The target is the UPF0758 domain-containing protein from Deltaproteobacteria bacterium RBG_13_52_11, or possibly one domain of it: MDTAPGQRWRHPGGKLRELGPKNLSDAELLAILISAGIKGKPAEKIAEEILARFGSFKGMVNQPLKKFLEIKGLGAVKIHRIAAAFEIARRMGGRQ

The starting design is a 64-residue minibinder: SGEAEYRRAEELVRRYIGDDPAAVEEATDVIYDLAAVALALVPSAPFDDTLRKALEVVLGRRPQ

Predicted structure:
């Protein structure tokens, strides 16, 4: 039985809940933290632009806030959410 | 499996903030999403430890 109909997966959060994080792309994971886009620019498009700008999750590390704010649709709340996820990852993987 | 991890996050959140269903659901969604992205960045990390770390970051204090 398909437990994830199309409307349930319109937002990557539903995909994450059903399949787990290893089944989402980097762009989909960022879109979850972005949550909602802005008019004409869905969260997935914003996420793709972030990855295009910085190359990878690793390329986003230690980048100045100003560079993130250049991406239309990113404000301080969304950037802080992304920073929180990266801080959690740093604490788990950085060993220091 | 994603459903199982979500329920575990929910269980941990209840320990910290009690049993108000609306508050638990809201906090669990935040905690689970942050932990999931963090785990994708560090796939070798134990999921339970990643959840607890996410709780510390979001709530500002260590759970018991």
């Amino acid at each position: 039985m398909d437990t994830a109909p199309g409307q349930r997966w319109r937002h990557p959060g539903g995909k994450l809940r059903e399949l787990g994080p290893k089944n989402l792309s980097d762009a989909e994971l960022l879109a979850i933290l972005i949550s909602a886009g802005i008019k004409g620019k869905p969260a997935e498009k914003i996420a793709e632009e972030i990855l295009a700008r910085f190359g990878s999750f690793k390329g986003m590390v230690n980048q100045p806030l100003k560079k993130f704010l250049e991406i239309k649709g990113l404000g301080a709340v969304k950037i802080h959410r992304i920073a929180a996820a990266f801080e959690i990852a740093r604490r788990m993987g950085g060993r220091q | 499996s994603g459903e199982a991890e979500y329920r575990r996050a929910e269980e941990l959140v209840r320990r910290y903030i009690g049993d108000d269903p609306a508050a638990v659901e809201e906090a669990t969604d935040v905690i689970y999403d942050l932990a999931a992205v963090a785990l994708a960045l560090v796939p070798s990390a134990p999921f339970d430890d990643t959840l607890r770390k996410a709780l510390e970051v979001v709530l500002g204090r260590r759970p018991q």

The site is largely helical and hydrophobic. It includes target L16, R17, L29, I32, L33 and F57, loop residues P21 and K22, and the helix carrying A84 through M92. Nothing here is measured in a lab: every structure and every outcome is computed. Each step mutates the parent, the best binder so far.

Q: Binder Y6 lies against target R17, and binder K53 against target I88, R91 and M92. Do Y6T and K53V make the binder stick better?

A: Yes, predicted binding improves greatly, and this becomes the parent. T6 only grazes R17, and binder E3 loses its backbone hydrogen bond to that arginine. V53 keeps the lysine's partners. Removing a positive charge beside target R91 may help, but the mutations cannot be credited separately.

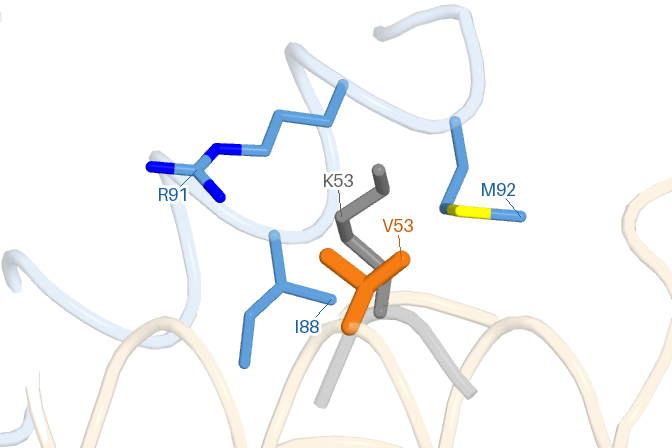
K53V beside target I88, R91 and M92, with the old side chain gray, the new one orange and target residues blue. These views use one predicted model apiece and draw its polar contacts as dashes; some don't hold up in repeat predictions, and the text doesn't count them.

Q: Binder A36 touches target L16, and binder A38 touches target I88 and A89. Do A36F and A38I weaken or strengthen the association?

A: They weaken it sharply in the prediction, leaving no reliable bound arrangement. One or both larger side chains probably lack room between the helices.

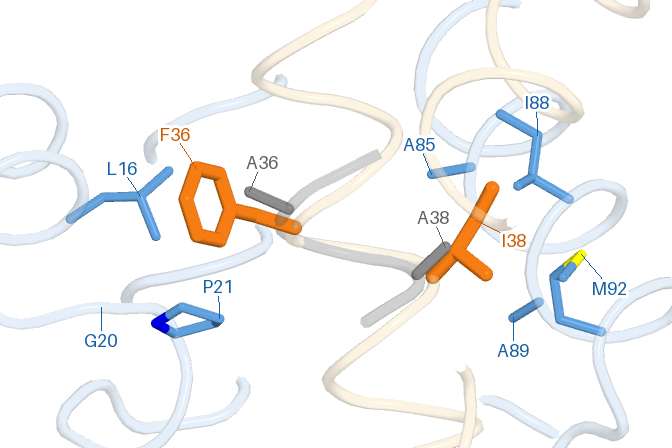
A38I and A36F overlaid on the parent's pose, near target L16, P21, I88 and A89.

Q: Binder G2 skims target R17, and binder L41 sits among target F57, F86 and A89. After G2Y and L41M, does the binder attach better?

A: No, it is predicted to attach about as before, so the parent stays. The binder shifts: Y2 meets target R8, W9, H11, G14 and E18 and hydrogen-bonds to R10 and H11, while M41 adds target A85. New salt bridges form, but binder L34 loses target I88 and binder V37 loses A85. Gains and losses may cancel.

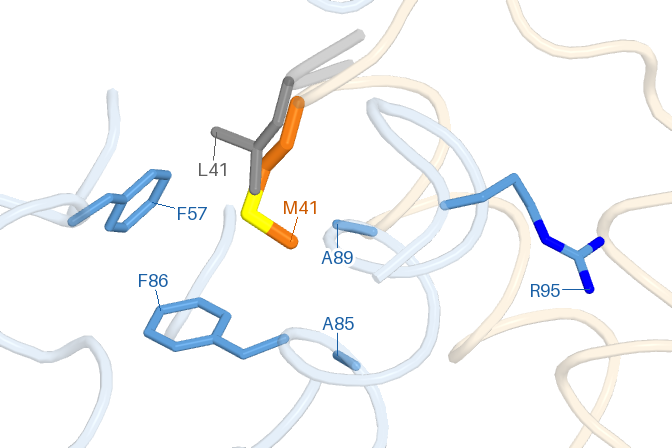
L41M among target F57, A85, F86 and A89.

Q: Take G2Y and L41M again, adding A36N beside target L16 and A40G, where alanine brushes target L29. Does the binder stick better?

A: Yes, modelled binding improves, and all four are kept. Y2 rests on target R17, which binder Y32 largely releases, and M41 again adds A85. N36 stays on L16, G40 skims P21 and L29, and binder V37 and P43 gain target I32 and K22, respectively. Comparison with the previous step implicates N36, G40 or both, perhaps in reseating the second helix.

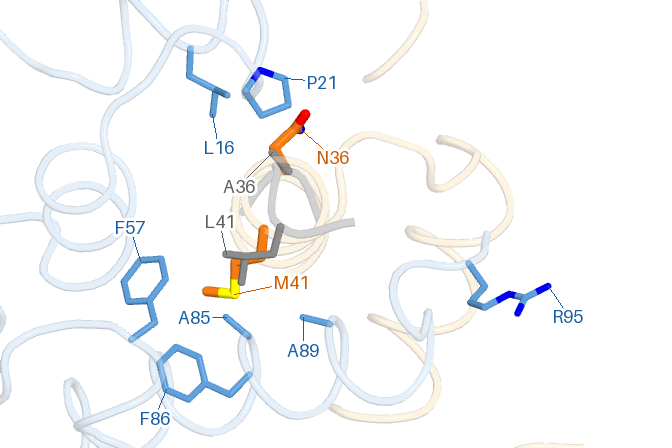
L41M and A36N with target L16, P21, F57, A85, F86 and A89.

Q: Binder T50 leans on target M92. Does T50V weaken or strengthen the association?

A: It greatly weakens the predicted association, and the binder's placement becomes uncertain. Valine has nearly threonine's shape, so the hydroxyl likely matters, perhaps for local structure. The contacts do not show how.

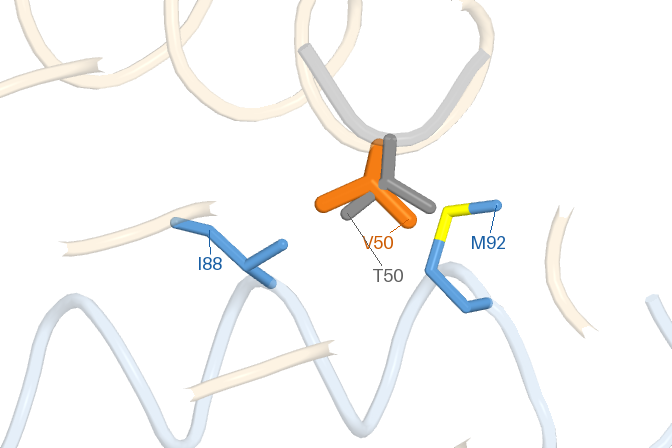
T50V overlaid on the parent's pose, beside target I88 and M92.

Q: Binder V53 nestles against target I88, R91 and M92. After V53Y, does the binder attach better?

A: No, it is expected to attach far less well, and no dependable complex emerges. The ring is probably too bulky here.

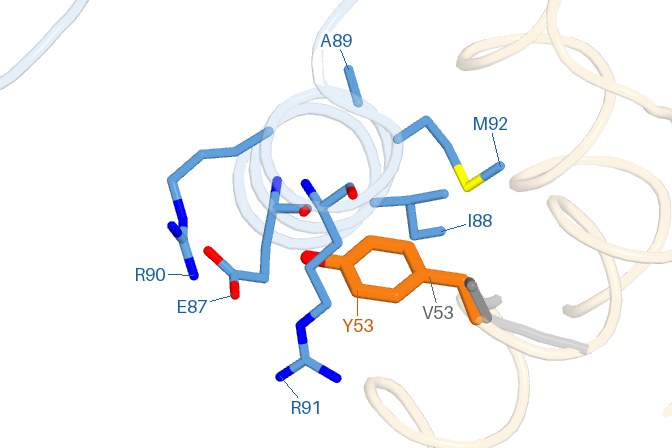
V53Y overlaid on the parent's pose, against target E87 through M92.

Q: Binder Y32 grazes target L16 and R17, D33 touches target I32, V57 meets target A84, E87, I88 and R91, and R62 brushes R91. Do Y32F, D33H, V57I and R62M improve sticking?

A: No, computed binding is much worse. F32 and M62 have no lasting target contact, H33 keeps I32, and I57 loses A84. Binder L34 also leaves target I88. Packing along that target helix may be disturbed, though no single cause is isolated.

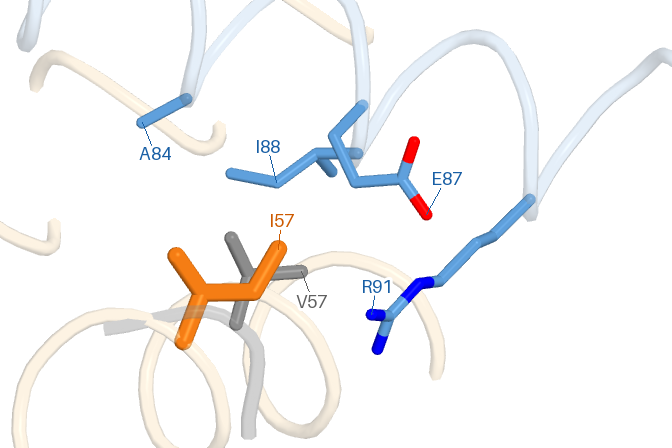
V57I with target A84, E87, I88 and R91.

Q: Binder D33 touches target I32, V42 touches target A89 and M92, and A45 also meets M92. Do D33R, V42I and A45S weaken or strengthen the association?

A: They are predicted to weaken it severely, with no trustworthy placement. Reversing a charge on the helix facing target R17 could be responsible, as could altered loop packing.

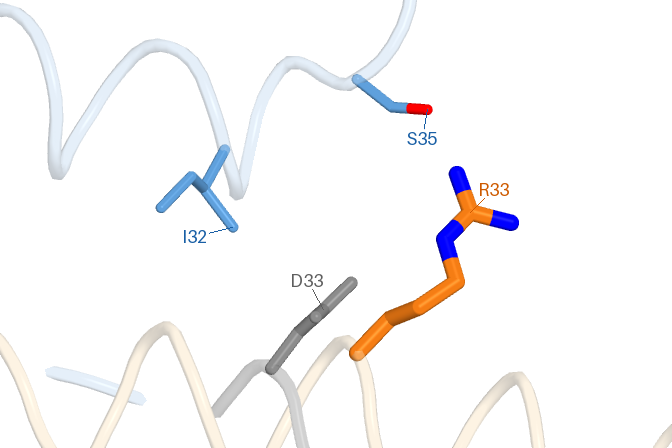
D33R overlaid on the parent's pose, near target I32 and S35.

Q: Binder Y2 rests on target R17, G40 skims target P21 and L29, and V53 meets target I88, R91 and M92. After Y2G, G40A and V53K, does the binder attach better?

A: No, modelled attachment is far poorer, and the docking is unresolved. All three restore starting residues, suggesting that at least one of those earlier mutations matters in this parent.

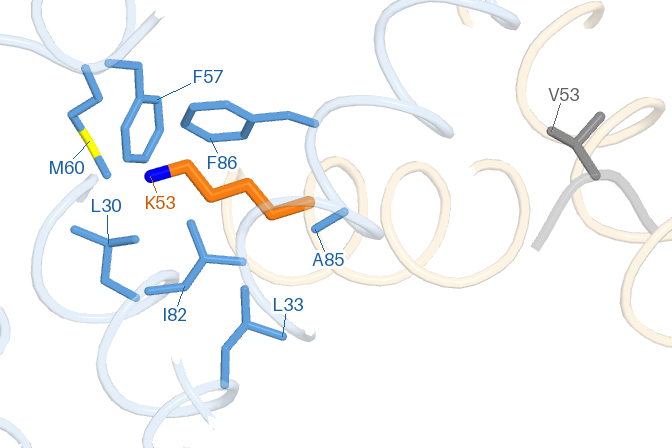
V53K overlaid on the parent's pose, with target L33, F57, A85 and F86 among the residues drawn.

Q: Binder A23, E26 and L59 make no regular contact with the target. Do A23R, E26G and L59F make the binder stick better?

A: Yes, predicted binding improves, and all three carry forward. The new residues also stay clear of the target, so contacts do not explain the gain. An effect on the binder's fold or charge is possible.

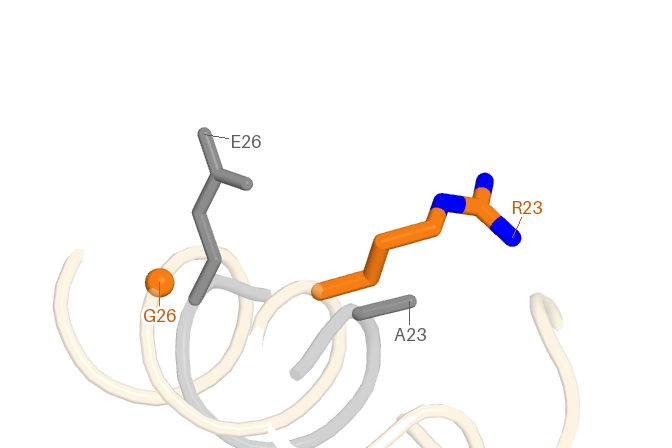
A23R and E26G, with no target residue close enough to draw.

Q: Binder A35 has no stable target partner, while T50 leans on target M92. Do A35L and T50V weaken or strengthen the association?

A: They weaken it greatly in the model. V50 still touches M92, L35 finds no partner, and binder A38 loses target A89. With T50V already harmful alone, touching M92 seems insufficient to replace threonine.

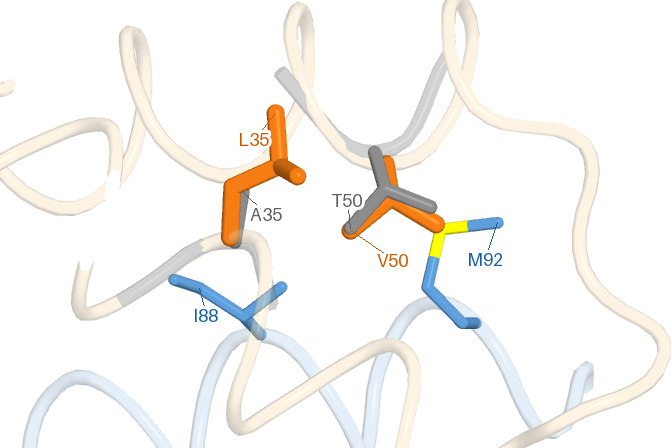
T50V and A35L, with target I88 and M92.

Q: Binder Y2 rests on target R17, L39 on target P21, and E56 brushes target R91. After Y2F, L39A and E56A, does the binder attach better?

A: No, expected attachment falls steeply, without a credible bound position. A hydroxyl, a hydrophobic contact and a negative charge near R91 disappear together, and any could matter.

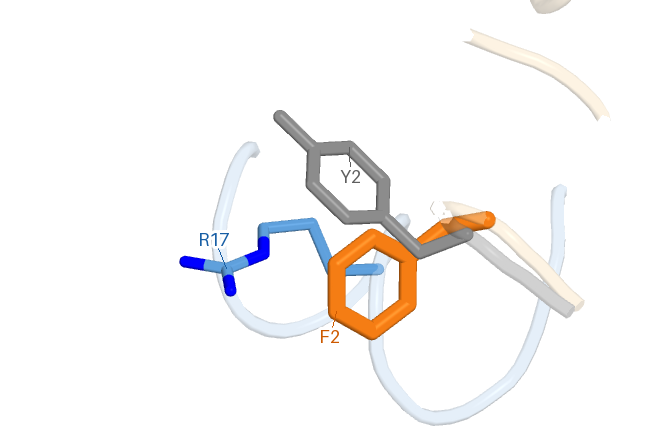
Y2F overlaid on the parent's pose, beside target R17.

Q: Return to A35L and T50V, at the contact with target M92, and add D48E, where aspartate has no regular target partner. Does the binder stick better?

A: No, predicted binding is much worse, and the complex is poorly defined. Lengthening the acid does not rescue the pair, and losing T50 remains a likely cause.

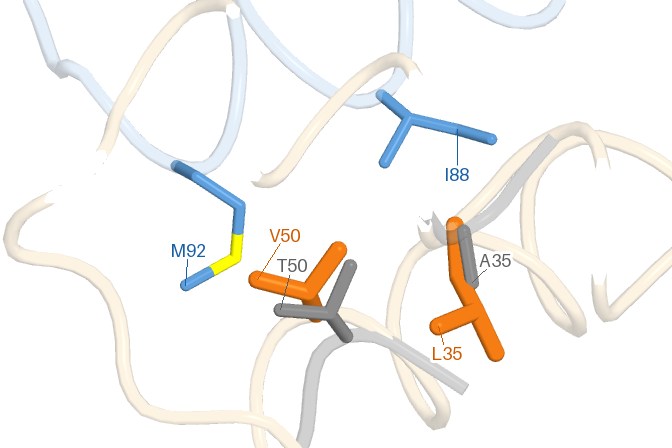
T50V and A35L shown with target I88 and M92.

Q: Binder I17, in the first helix, makes no persistent target contact. Does I17V weaken or strengthen the association?

A: It does neither in the prediction, and the parent stays. V17 is also off the interface, where a slightly smaller side chain seems tolerated.

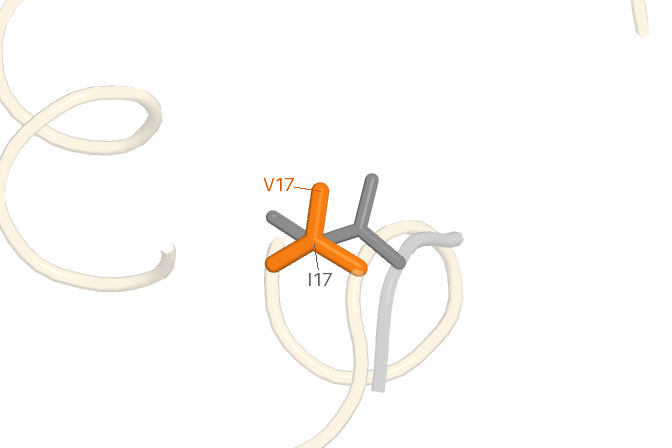
I17V, with no target residue near enough to draw.

Q: Binder P43, in the loop after the second helix, lies against target K22. After P43F, does the binder attach better?

A: Yes, it is predicted to attach better, and this becomes the parent. Binder L39, V42 and F43 now make backbone hydrogen bonds with K22. V42 trades target M92 for G94, and binder N36 loses target P21. The benefit plausibly comes from a rearranged loop more than from the ring's own contacts.

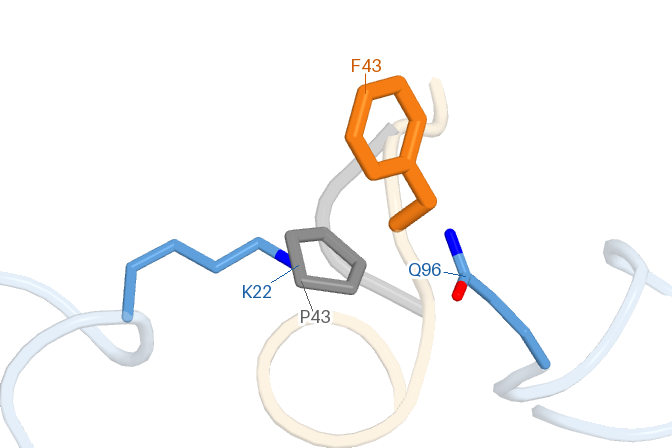
P43F near target K22 and Q96.

Q: Binder V42 touches target A89 and G94, and both V42 and F43 hydrogen-bond through their backbones to target K22. Do V42A and F43P improve sticking?

A: No, computed binding is worse. A42 only grazes target A89 and M92. P43 touches K22 and keeps a backbone bond to it, but positions 39 and 42 lose theirs. Proline can evidently make that bond, so the whole loop's fit probably counts.

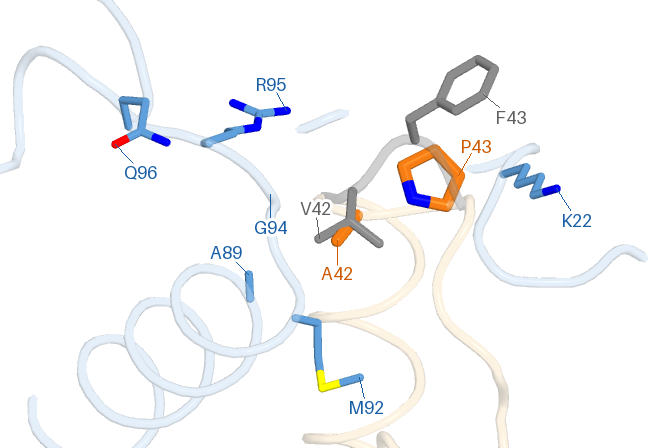
V42A and F43P with target K22, A89, M92 and G94.

Q: Binder L39 touches target P21 and bonds through its backbone to K22, while V53 meets target I88, R91 and M92. Do L39F and V53I weaken or strengthen the association?

A: They sharply weaken the modelled association, and no convincing arrangement remains. Both add bulk at existing contacts, so either could crowd the interface.

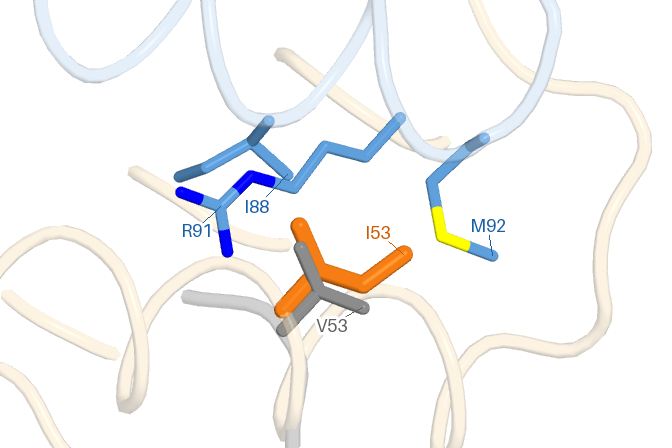
V53I overlaid on the parent's pose, against target I88, R91 and M92.

Q: Binder A38, V53 and A54 all touch target I88, with A38 also on A89 and V53 on R91 and M92. After A38G, V53F and A54P, does the binder attach better?

A: No, it is expected to attach far less well, with its position uncertain. Glycine and proline can destabilize helices, and phenylalanine may crowd the site as tyrosine seemed to.

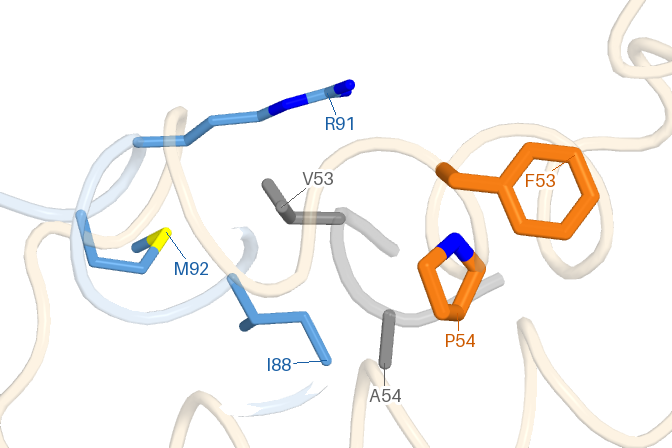
V53F and A54P overlaid on the parent's pose, beside target I88, R91 and M92.

Q: Binder Y2 rests on target R17, and V57 meets target A84, E87, I88 and R91. Do Y2K and V57A make the binder stick better?

A: No, predicted binding is far worse, with no dependable docking. Lysine may repel R17, while alanine may leave a gap against the target helix.

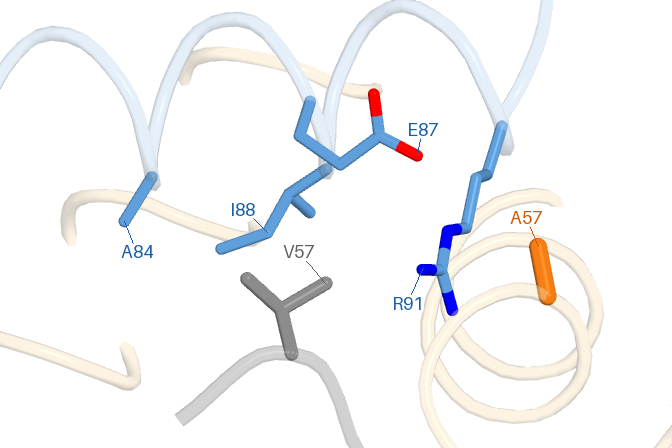
V57A overlaid on the parent's pose, with target A84, E87, I88 and R91.

The best design overall comes from the P43F step and carries G2Y, Y6T, A23R, E26G, A36N, A40G, L41M, P43F, K53V and L59F. Its interface is confidently modelled, and its predicted binding is far better than the start's.

Its sequence is: SYEAETRRAEELVRRYIGDDPARVEGATDVIYDLANVALGMVFSAPFDDTLRVALEVVFGRRPQ

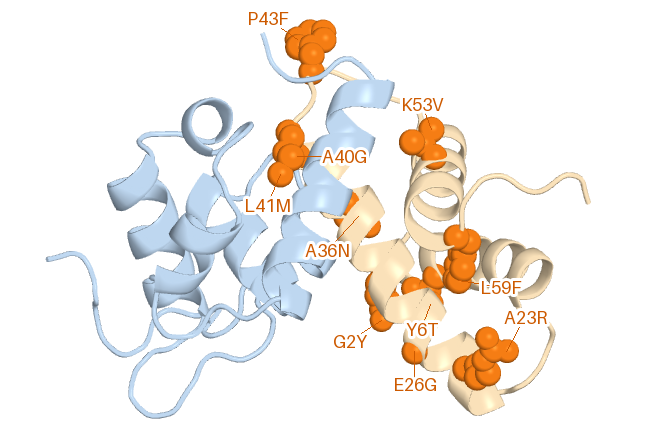
The final complex, with the target pale blue, the binder pale orange and side chains that differ from the start as orange spheres.

For this target, the predictions favor closely fitted hydrophobic side chains. Binder L34 covers target A84 and A85, V37 meets target L29, I32 and L33, and M41 sits among target F57, A85, F86 and A89. Around target I88, they favor compact residues: alanine at binder 38 and 54, and valine at 53 and 57. Beside target M92, they favor threonine over valine at binder 50.

At the edges, the favored design places Y2 on target R17, N36 on L16 and E56 in a salt bridge with R91. Binder L39, V42 and F43 offer their backbones to target K22.

The clearest things to avoid, each tested alone, are valine at 50 and tyrosine at 53. Evidence from combined mutations also argues, less firmly, against large hydrophobic residues at 36 and 38, positive charges at 2, 33 and 53, and proline in the third helix.